Fitting a nanobody to an Enterococcus thioredoxin domain

A protein surface that mixes oily side chains with hydroxyls, charges and exposed backbone poses an awkward chemical problem. A binder gains by covering the oily parts, but any polar group it pulls away from water needs a new partner. The site here, on a thioredoxin domain-containing protein from Enterococcus, spreads such a mixture across loops and helices.

The target sequence: MEKLSMVQESLSNEANNVVFISSETCSICHVDEPKVRKLAKEASIPFHHLDILHEPELAGFFEVLTVPAVLVYHDGKEIARQARFIDFTTLNELLQQLPKDSETTDYQTLFGEQ

The starting nanobody (VHH): QVQLVESGGGLVQAGGSLRLSCAASGRTSDIYISGWFRRAPGKEREFVATISWSDGRTFYTDSVKGRFTISRDHAKNTVSLQMNSLRPEDTAVYYCAAWAEVYDGDPTYLETYWGQGTRVTVSA

All structures and binding effects described here are predicted by computation, and none has been measured. Residues are numbered sequentially along each chain, not by an antibody scheme. Every change is in the nanobody, and each mutant is built on and compared with the best design so far, called the template. The first template is the starting nanobody, which has no reliably modelled position on the target.

What do I33E in CDR1, R57S in CDR2, and W99F and Y109T in CDR3 do together?

Result: Computed binding goes down. The mutant shrinks two aromatic side chains and makes the binding loops more negative. Neither it nor the template docks convincingly, so no contact explains the loss, and the changes are dropped.

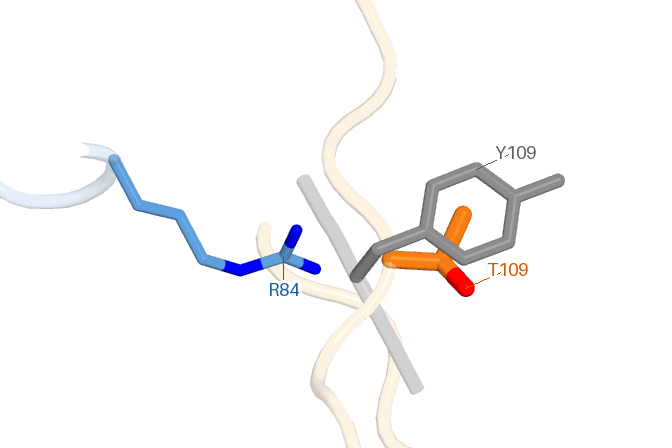
Y109T near target Arg84, with the two designs superposed, the old side chain in gray, the new one in orange and the target in blue. Dashes in these pictures mark polar contacts in a single prediction; only those that persist from model to model count as bonds in the text.

How does S52T in CDR2 fare alongside L110Y in CDR3?

Result: The pair is expected to reduce affinity. Both changes add bulk, a methyl group at 52 and a phenol ring in place of a branched chain at 110. Without a dependable model of the complex, crowding is only a guess.

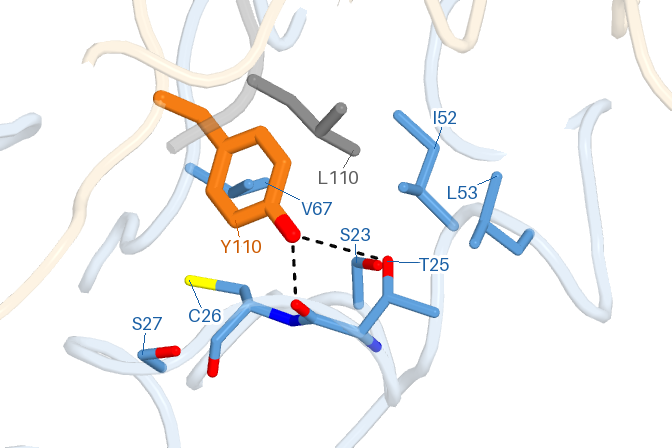
L110Y with target residues including Cys26, Ile52, Leu53 and Val67.

What about I33V with Y109E?

Result: Predicted binding diminishes. Valine trims a carbon from CDR1, while glutamate swaps a CDR3 ring for a charge that is costly to bury. Where either side chain lands is uncertain.

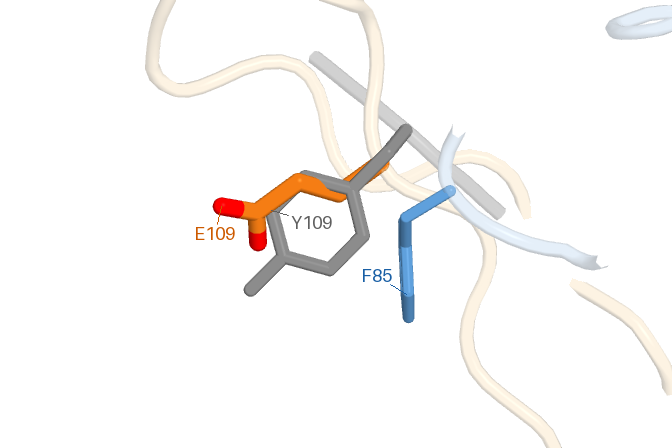
Y109E near target Phe85, with the two designs superposed.

Do the conservative changes R57K and T108S make a difference?

Result: Yes, computed binding falls. Lysine keeps the positive charge in CDR2 and serine keeps the hydroxyl in CDR3, yet similar chemistry does not guarantee a similar outcome. No trustworthy contacts are available to say why.

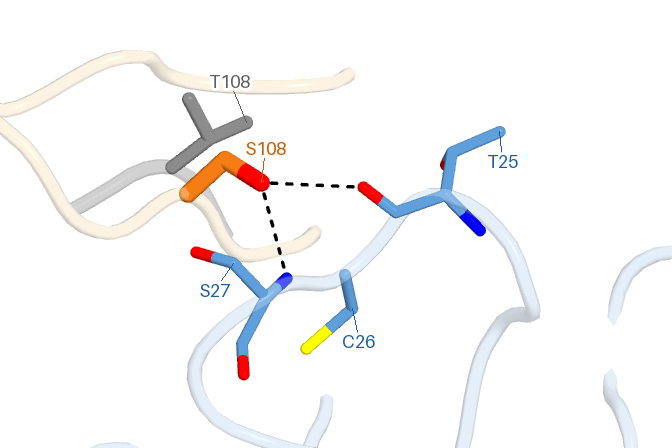
T108S beside target Thr25, Cys26 and Ser27.

What happens when Y32I is paired with E111Y?

Result: This mutant is predicted to diminish binding. CDR1 loses an aromatic ring, and CDR3 gains one at the expense of an acid. The nanobody's placement remains unresolved.

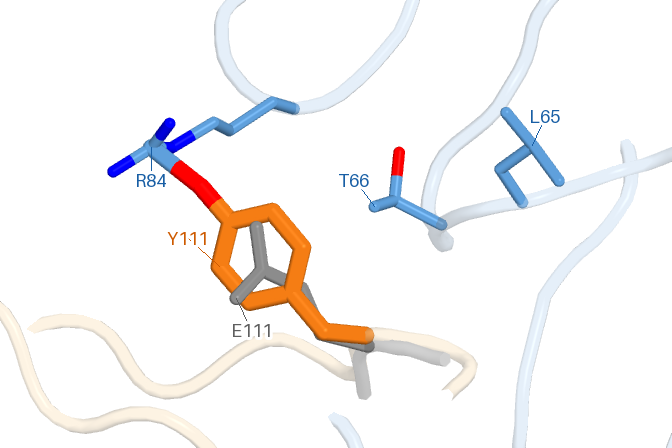
E111Y beside target Leu65, Thr66 and Arg84.

How does CDR3 respond to W99T and L110S?

Result: Expected affinity drops. Two large hydrophobic side chains become small alcohols. That may leave less oily surface to bury against the target, though the model is too uncertain to show it.

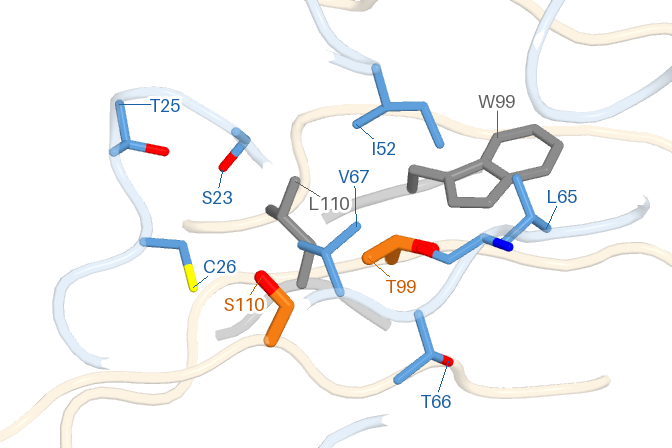
L110S and W99T with target residues including Cys26, Ile52, Leu65 and Val67.

What if CDR3 takes W99L and T112I?

Result: Computed binding goes down. Leucine keeps position 99 hydrophobic without a ring, and isoleucine removes the hydroxyl at 112. Their effects cannot be separated, and no clear binding orientation emerges.

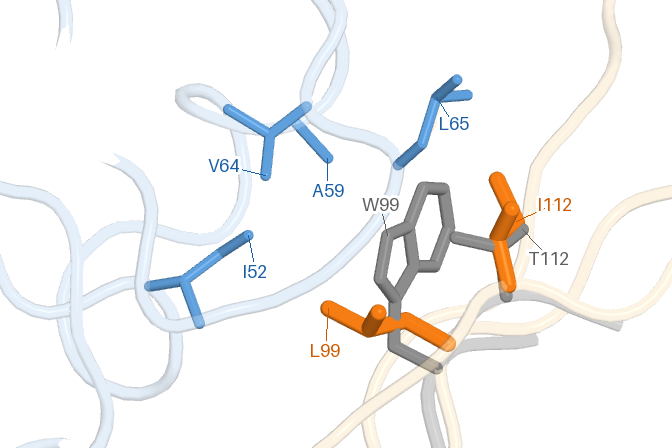
W99L and T112I near target Ile52, Ala59, Val64 and Leu65.

Does it matter if S52I and Y109F each remove a hydroxyl?

Result: The two changes are expected to reduce affinity. CDR2 and CDR3 both become greasier, but this added hydrophobicity does not settle the nanobody onto a definite site.

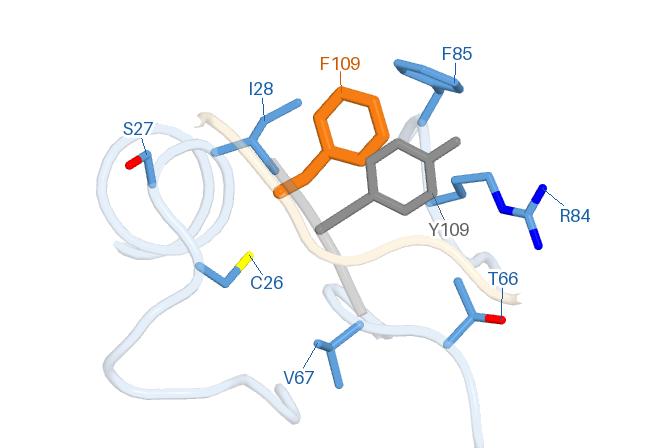
Y109F with target residues including Ile28, Thr66, Arg84 and Phe85.

What comes of combining I33D, W99M, P107V and E111Y?

Result: Binding is predicted to weaken. CDR1 gains an acid, while CDR3 gives up a tryptophan, a rigid proline and an acid. There is no reliable interface to interpret, and the starting nanobody remains the template.

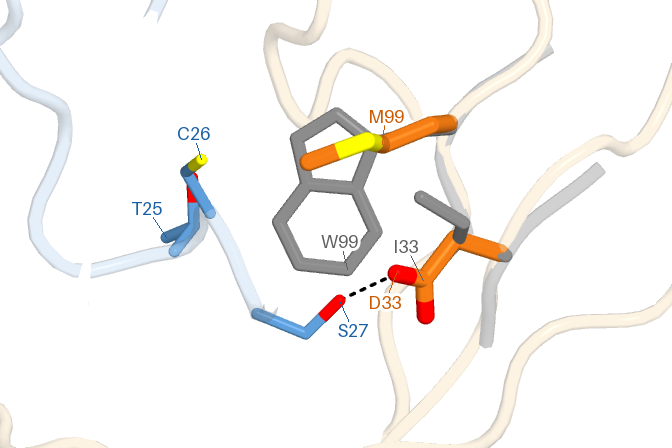
I33D and W99M near target Thr25, Cys26 and Ser27, with the two designs superposed.

How do W99Y and L110Q affect the design?

Result: Computed binding declines. Tyrosine preserves a ring at 99, and glutamine puts a polar amide where leucine offers only hydrocarbon. The complex is too poorly defined to blame either one.

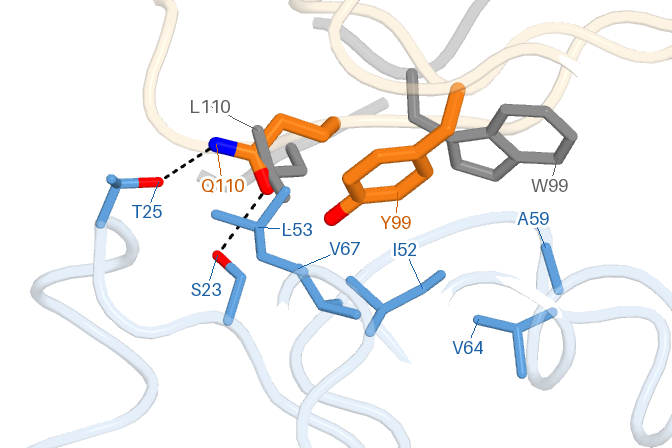
L110Q and W99Y with target residues including Ile52, Leu53, Ala59 and Val67.

What do E111D and T112V do in CDR3?

Result: Computed binding goes up, and this mutant becomes the template. The nanobody now has a well-defined position. Its Asp111 rests against target Thr66 and forms a hydrogen bond with it, while its Val112 lies against target Leu65, with a hydrogen bond joining their backbones.

Valine has nearly the shape of threonine but carries a methyl in place of the hydroxyl, which plausibly suits a leucine neighbor. Aspartate holds the same charge as glutamate on a shorter, less mobile arm. Either change, or both, may help CDR3 line up along this target loop.

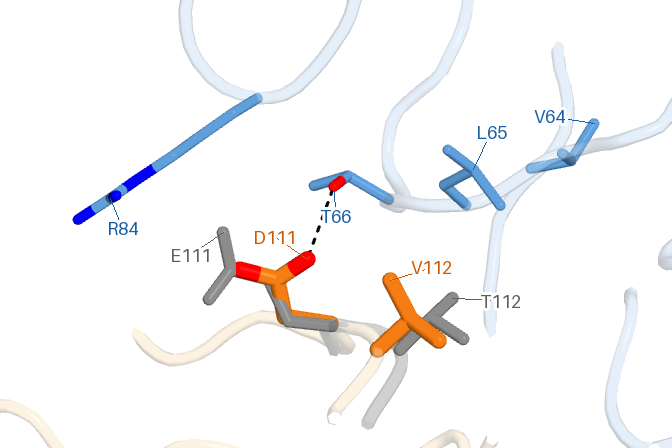
E111D and T112V beside target Val64, Leu65, Thr66 and Arg84.

What does P107I do on its own?

Result: It is expected to enhance affinity and is carried forward. Both proline and isoleucine at this CDR3 position touch target Ile28, so the visible differences lie nearby. Binder Asp111 gains a salt bridge to target Arg84, while binder Tyr109 loses its hydrogen bond to that arginine and its contact with target Ile28.

As the only change, P107I earns the credit, but its action may be indirect. Proline restricts the backbone, and replacing it in this template may let the loop shift enough to pair the two charges.

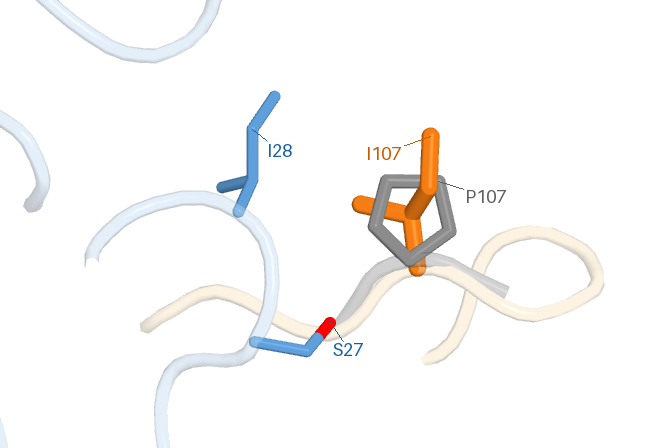
P107I beside target Ser27 and Ile28.

How does the template take S52R, E101L, D104Y and T108N?

Result: The set is predicted to boost binding, and all four changes are kept. In CDR2, Arg52 touches target Pro56 as serine does, but also reaches the backbone of target Leu53 and His54 with hydrogen bonds. In CDR3, Leu101 stays against target Thr25 while giving up glutamate's hydrogen bond, and Tyr104 meets target Phe85 where aspartate has no lasting partner.

Binder Asn108 keeps hydrogen bonds to target Ser27, loses threonine's bond to the target Thr25 backbone, and adds a backbone link to target Ile28. Elsewhere, binder Tyr32 and Tyr109 pick up target Thr25 and Phe85 respectively, and binder Phe59 leaves target Gly60. The rings gathering around target Phe85 and the new backbone bonds could both contribute, but no single change is isolated.

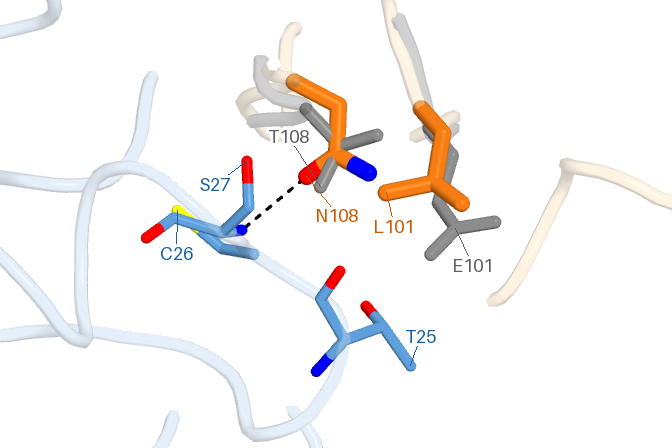
T108N and E101L beside target Thr25, Cys26 and Ser27.

What follows from Y32F, F59V, L101I and Y109K?

Result: Computed binding goes down sharply, and the template stays as it is. The mutant can no longer be placed reliably on the target. In the template, binder Tyr32 touches target Thr25 and Leu53, binder Phe59 touches target Glu57, and binder Leu101 touches target Thr25.

Binder Tyr109 sits among target Ile28, Thr66, Arg84 and Phe85. Lysine there would remove a broad ring and bring a positive charge near the arginine. That makes it a reasonable suspect, although the other three changes also alter interface residues.

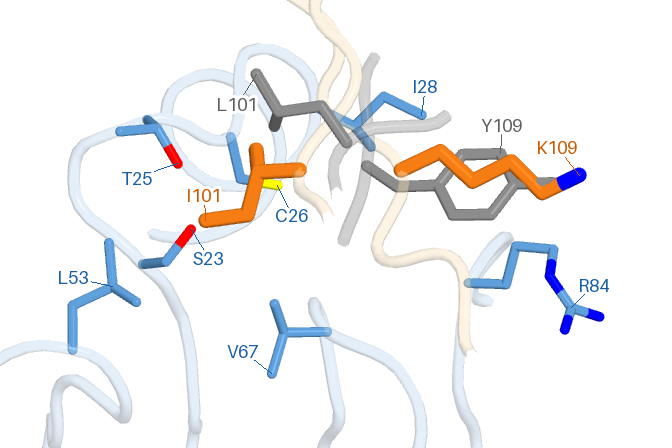
Y109K and L101I in superposed designs, with target residues including Thr25, Ile28, Val67 and Arg84.

What is the effect of I33Q together with I107K?

Result: The pair is expected to enhance affinity greatly, giving a new template. In CDR1, Ile33 touches target Ile52, Leu53 and Pro56, whereas Gln33 keeps only Leu53. In CDR3, Lys107 still leans on target Ile28, probably through the hydrocarbon part of its side chain.

The surroundings also rearrange. Framework Phe47 moves from target Gly60 to Pro56 and Glu57, binder Thr50 joins it on target Pro56, and binder Arg52 loses its hydrogen bonds to the target backbone. Perhaps the nanobody sits better against this helix once isoleucine is out of the way, but the contacts do not fully explain so large a gain.

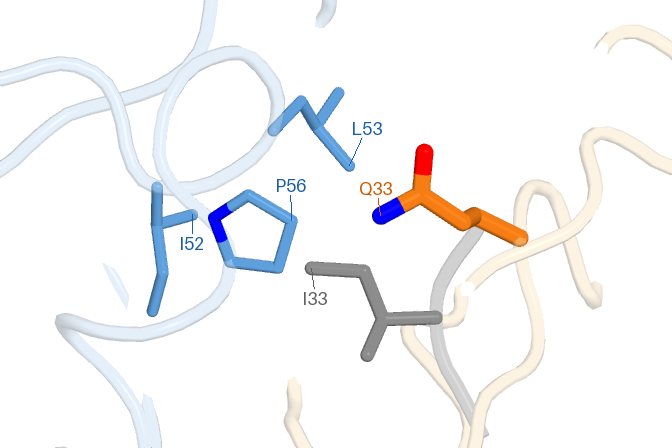
I33Q beside target Ile52, Leu53 and Pro56.

Where do Y32E and W99F lead?

Result: Computed binding rises, and both changes join the template. In CDR1, Glu32 retains tyrosine's contacts with target Thr25 and Leu53 and adds a hydrogen bond to that threonine. In CDR3, Phe99 covers the same target residues as tryptophan: Ile52, Leu53, Pro56 and Ala59.

The smaller ring may let its neighbors settle closer, since binder Gln33 now bonds to the backbone of target Leu53, and framework Phe37 takes over from binder Trp114 on target Ala59. The gain comes even though binder Asn108 loses a backbone bond to target Ser27 and framework Glu44 approaches the like-charged target Glu63. W99F also appears in the first mutant, which loses ground, so its value may depend on the residues around it.

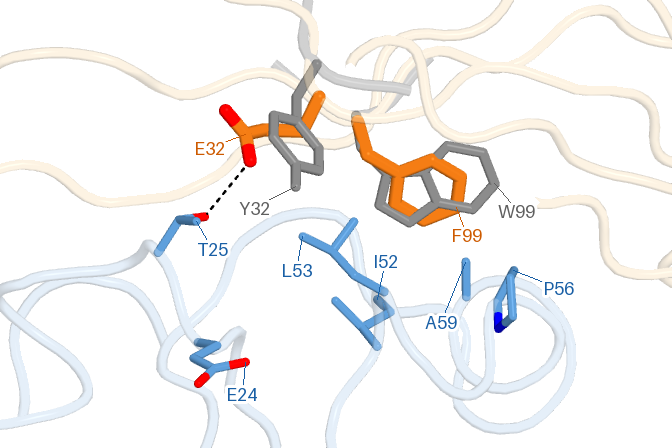
W99F and Y32E with target residues including Thr25, Ile52, Leu53, Pro56 and Ala59.

What happens when Y104G and Y109V replace two CDR3 rings?

Result: Predicted binding is essentially unchanged, so the template is retained. Gly104 makes no stable contact, and neither position now touches target Phe85. Binder Val109 keeps target Ile28 and Arg84 and adds Thr66 and Pro68, while binder Glu44 is no longer close to target Glu63. Either covering target Phe85 matters little, or the new packing and reduced repulsion make up for its loss.

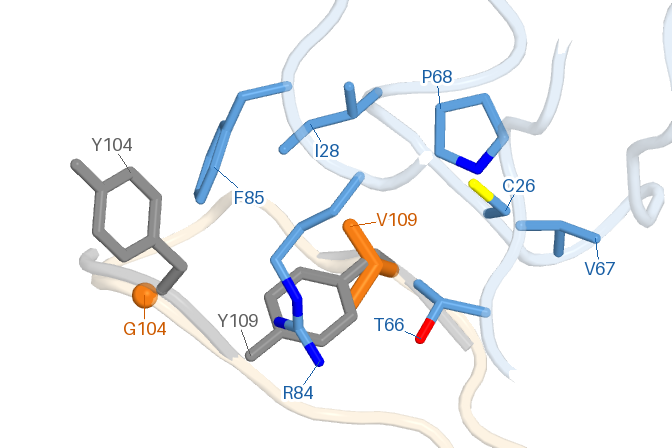
Y109V and Y104G with target residues including Ile28, Thr66, Pro68, Arg84 and Phe85.

How does CDR3 handle Y104W, K107W, N108W and V112M?

Result: This mutant is predicted to diminish binding severely and is set aside. Binder Trp104 still touches target Phe85, and binder Trp107 extends from target Ile28 to Ser27 and Val31. Binder Met112 keeps valine's contacts with target Ala59 and Leu65, including the backbone bond.

Binder Trp108 stays on the target stretch from Thr25 to Ile28 but lacks the hydrogen bonds that the asparagine side chain makes to target Ser27. Since most contacts survive, they explain little of the drop. Three bulky rings may strain the loop or cover polar groups without satisfying them.

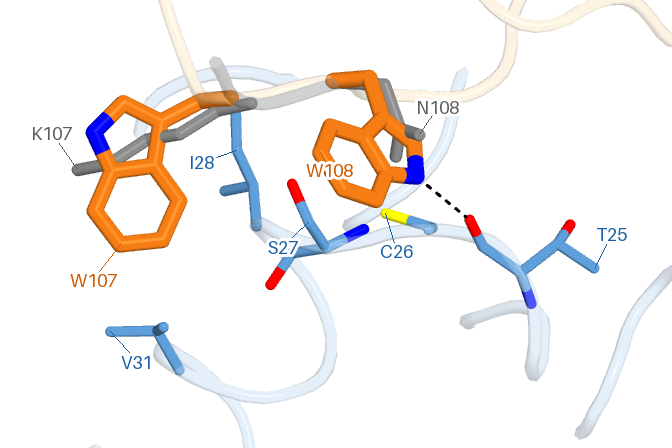
N108W and K107W near target Thr25, Cys26, Ser27, Ile28 and Val31.

The best design overall is the template completed by Y32E and W99F. Relative to the start it carries Y32E, I33Q, S52R, W99F, E101L, D104Y, P107K, T108N, E111D and T112V. Its computed binding is far stronger, and its interface is modelled with confidence.

Its sequence: QVQLVESGGGLVQAGGSLRLSCAASGRTSDIEQSGWFRRAPGKEREFVATIRWSDGRTFYTDSVKGRFTISRDHAKNTVSLQMNSLRPEDTAVYYCAAFALVYYGDKNYLDVYWGQGTRVTVSA

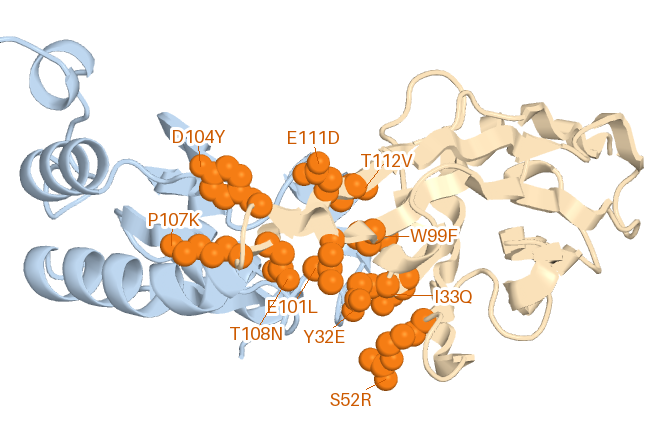
The whole final complex, with the target in pale blue, the nanobody in pale orange and side chains that differ from the start as orange spheres.

Against this target, the predictions favor a CDR3 that pairs with exposed backbone through compact residues. Binder Asn108 supplies a small polar side chain for the target stretch from Thr25 to Ile28. Binder Leu110 and Val112 combine aliphatic packing with backbone bonds to target Val67 and Leu65 respectively. Between them, the short acid Asp111 engages target Thr66 and Arg84.

The predictions also favor hydrophobic cover for target Ile52, Leu53, Pro56 and Ala59, provided by binder Phe99 with help from Phe37, Phe47 and Phe59. At the edge of that patch, binder positions 32 and 33 suit polar side chains that can bond to target Thr25 and the Leu53 backbone. Binder position 107 accepts isoleucine or lysine against target Ile28, and the rings at 104 and 109 can be traded together for glycine and valine with little predicted effect.

The things to avoid are less certain, because each comes with other changes. The predictions disfavor loading CDR3 with tryptophans, placing a charged residue at binder position 109, putting tyrosine at 111, and replacing binder Leu110 with tyrosine, serine or glutamine.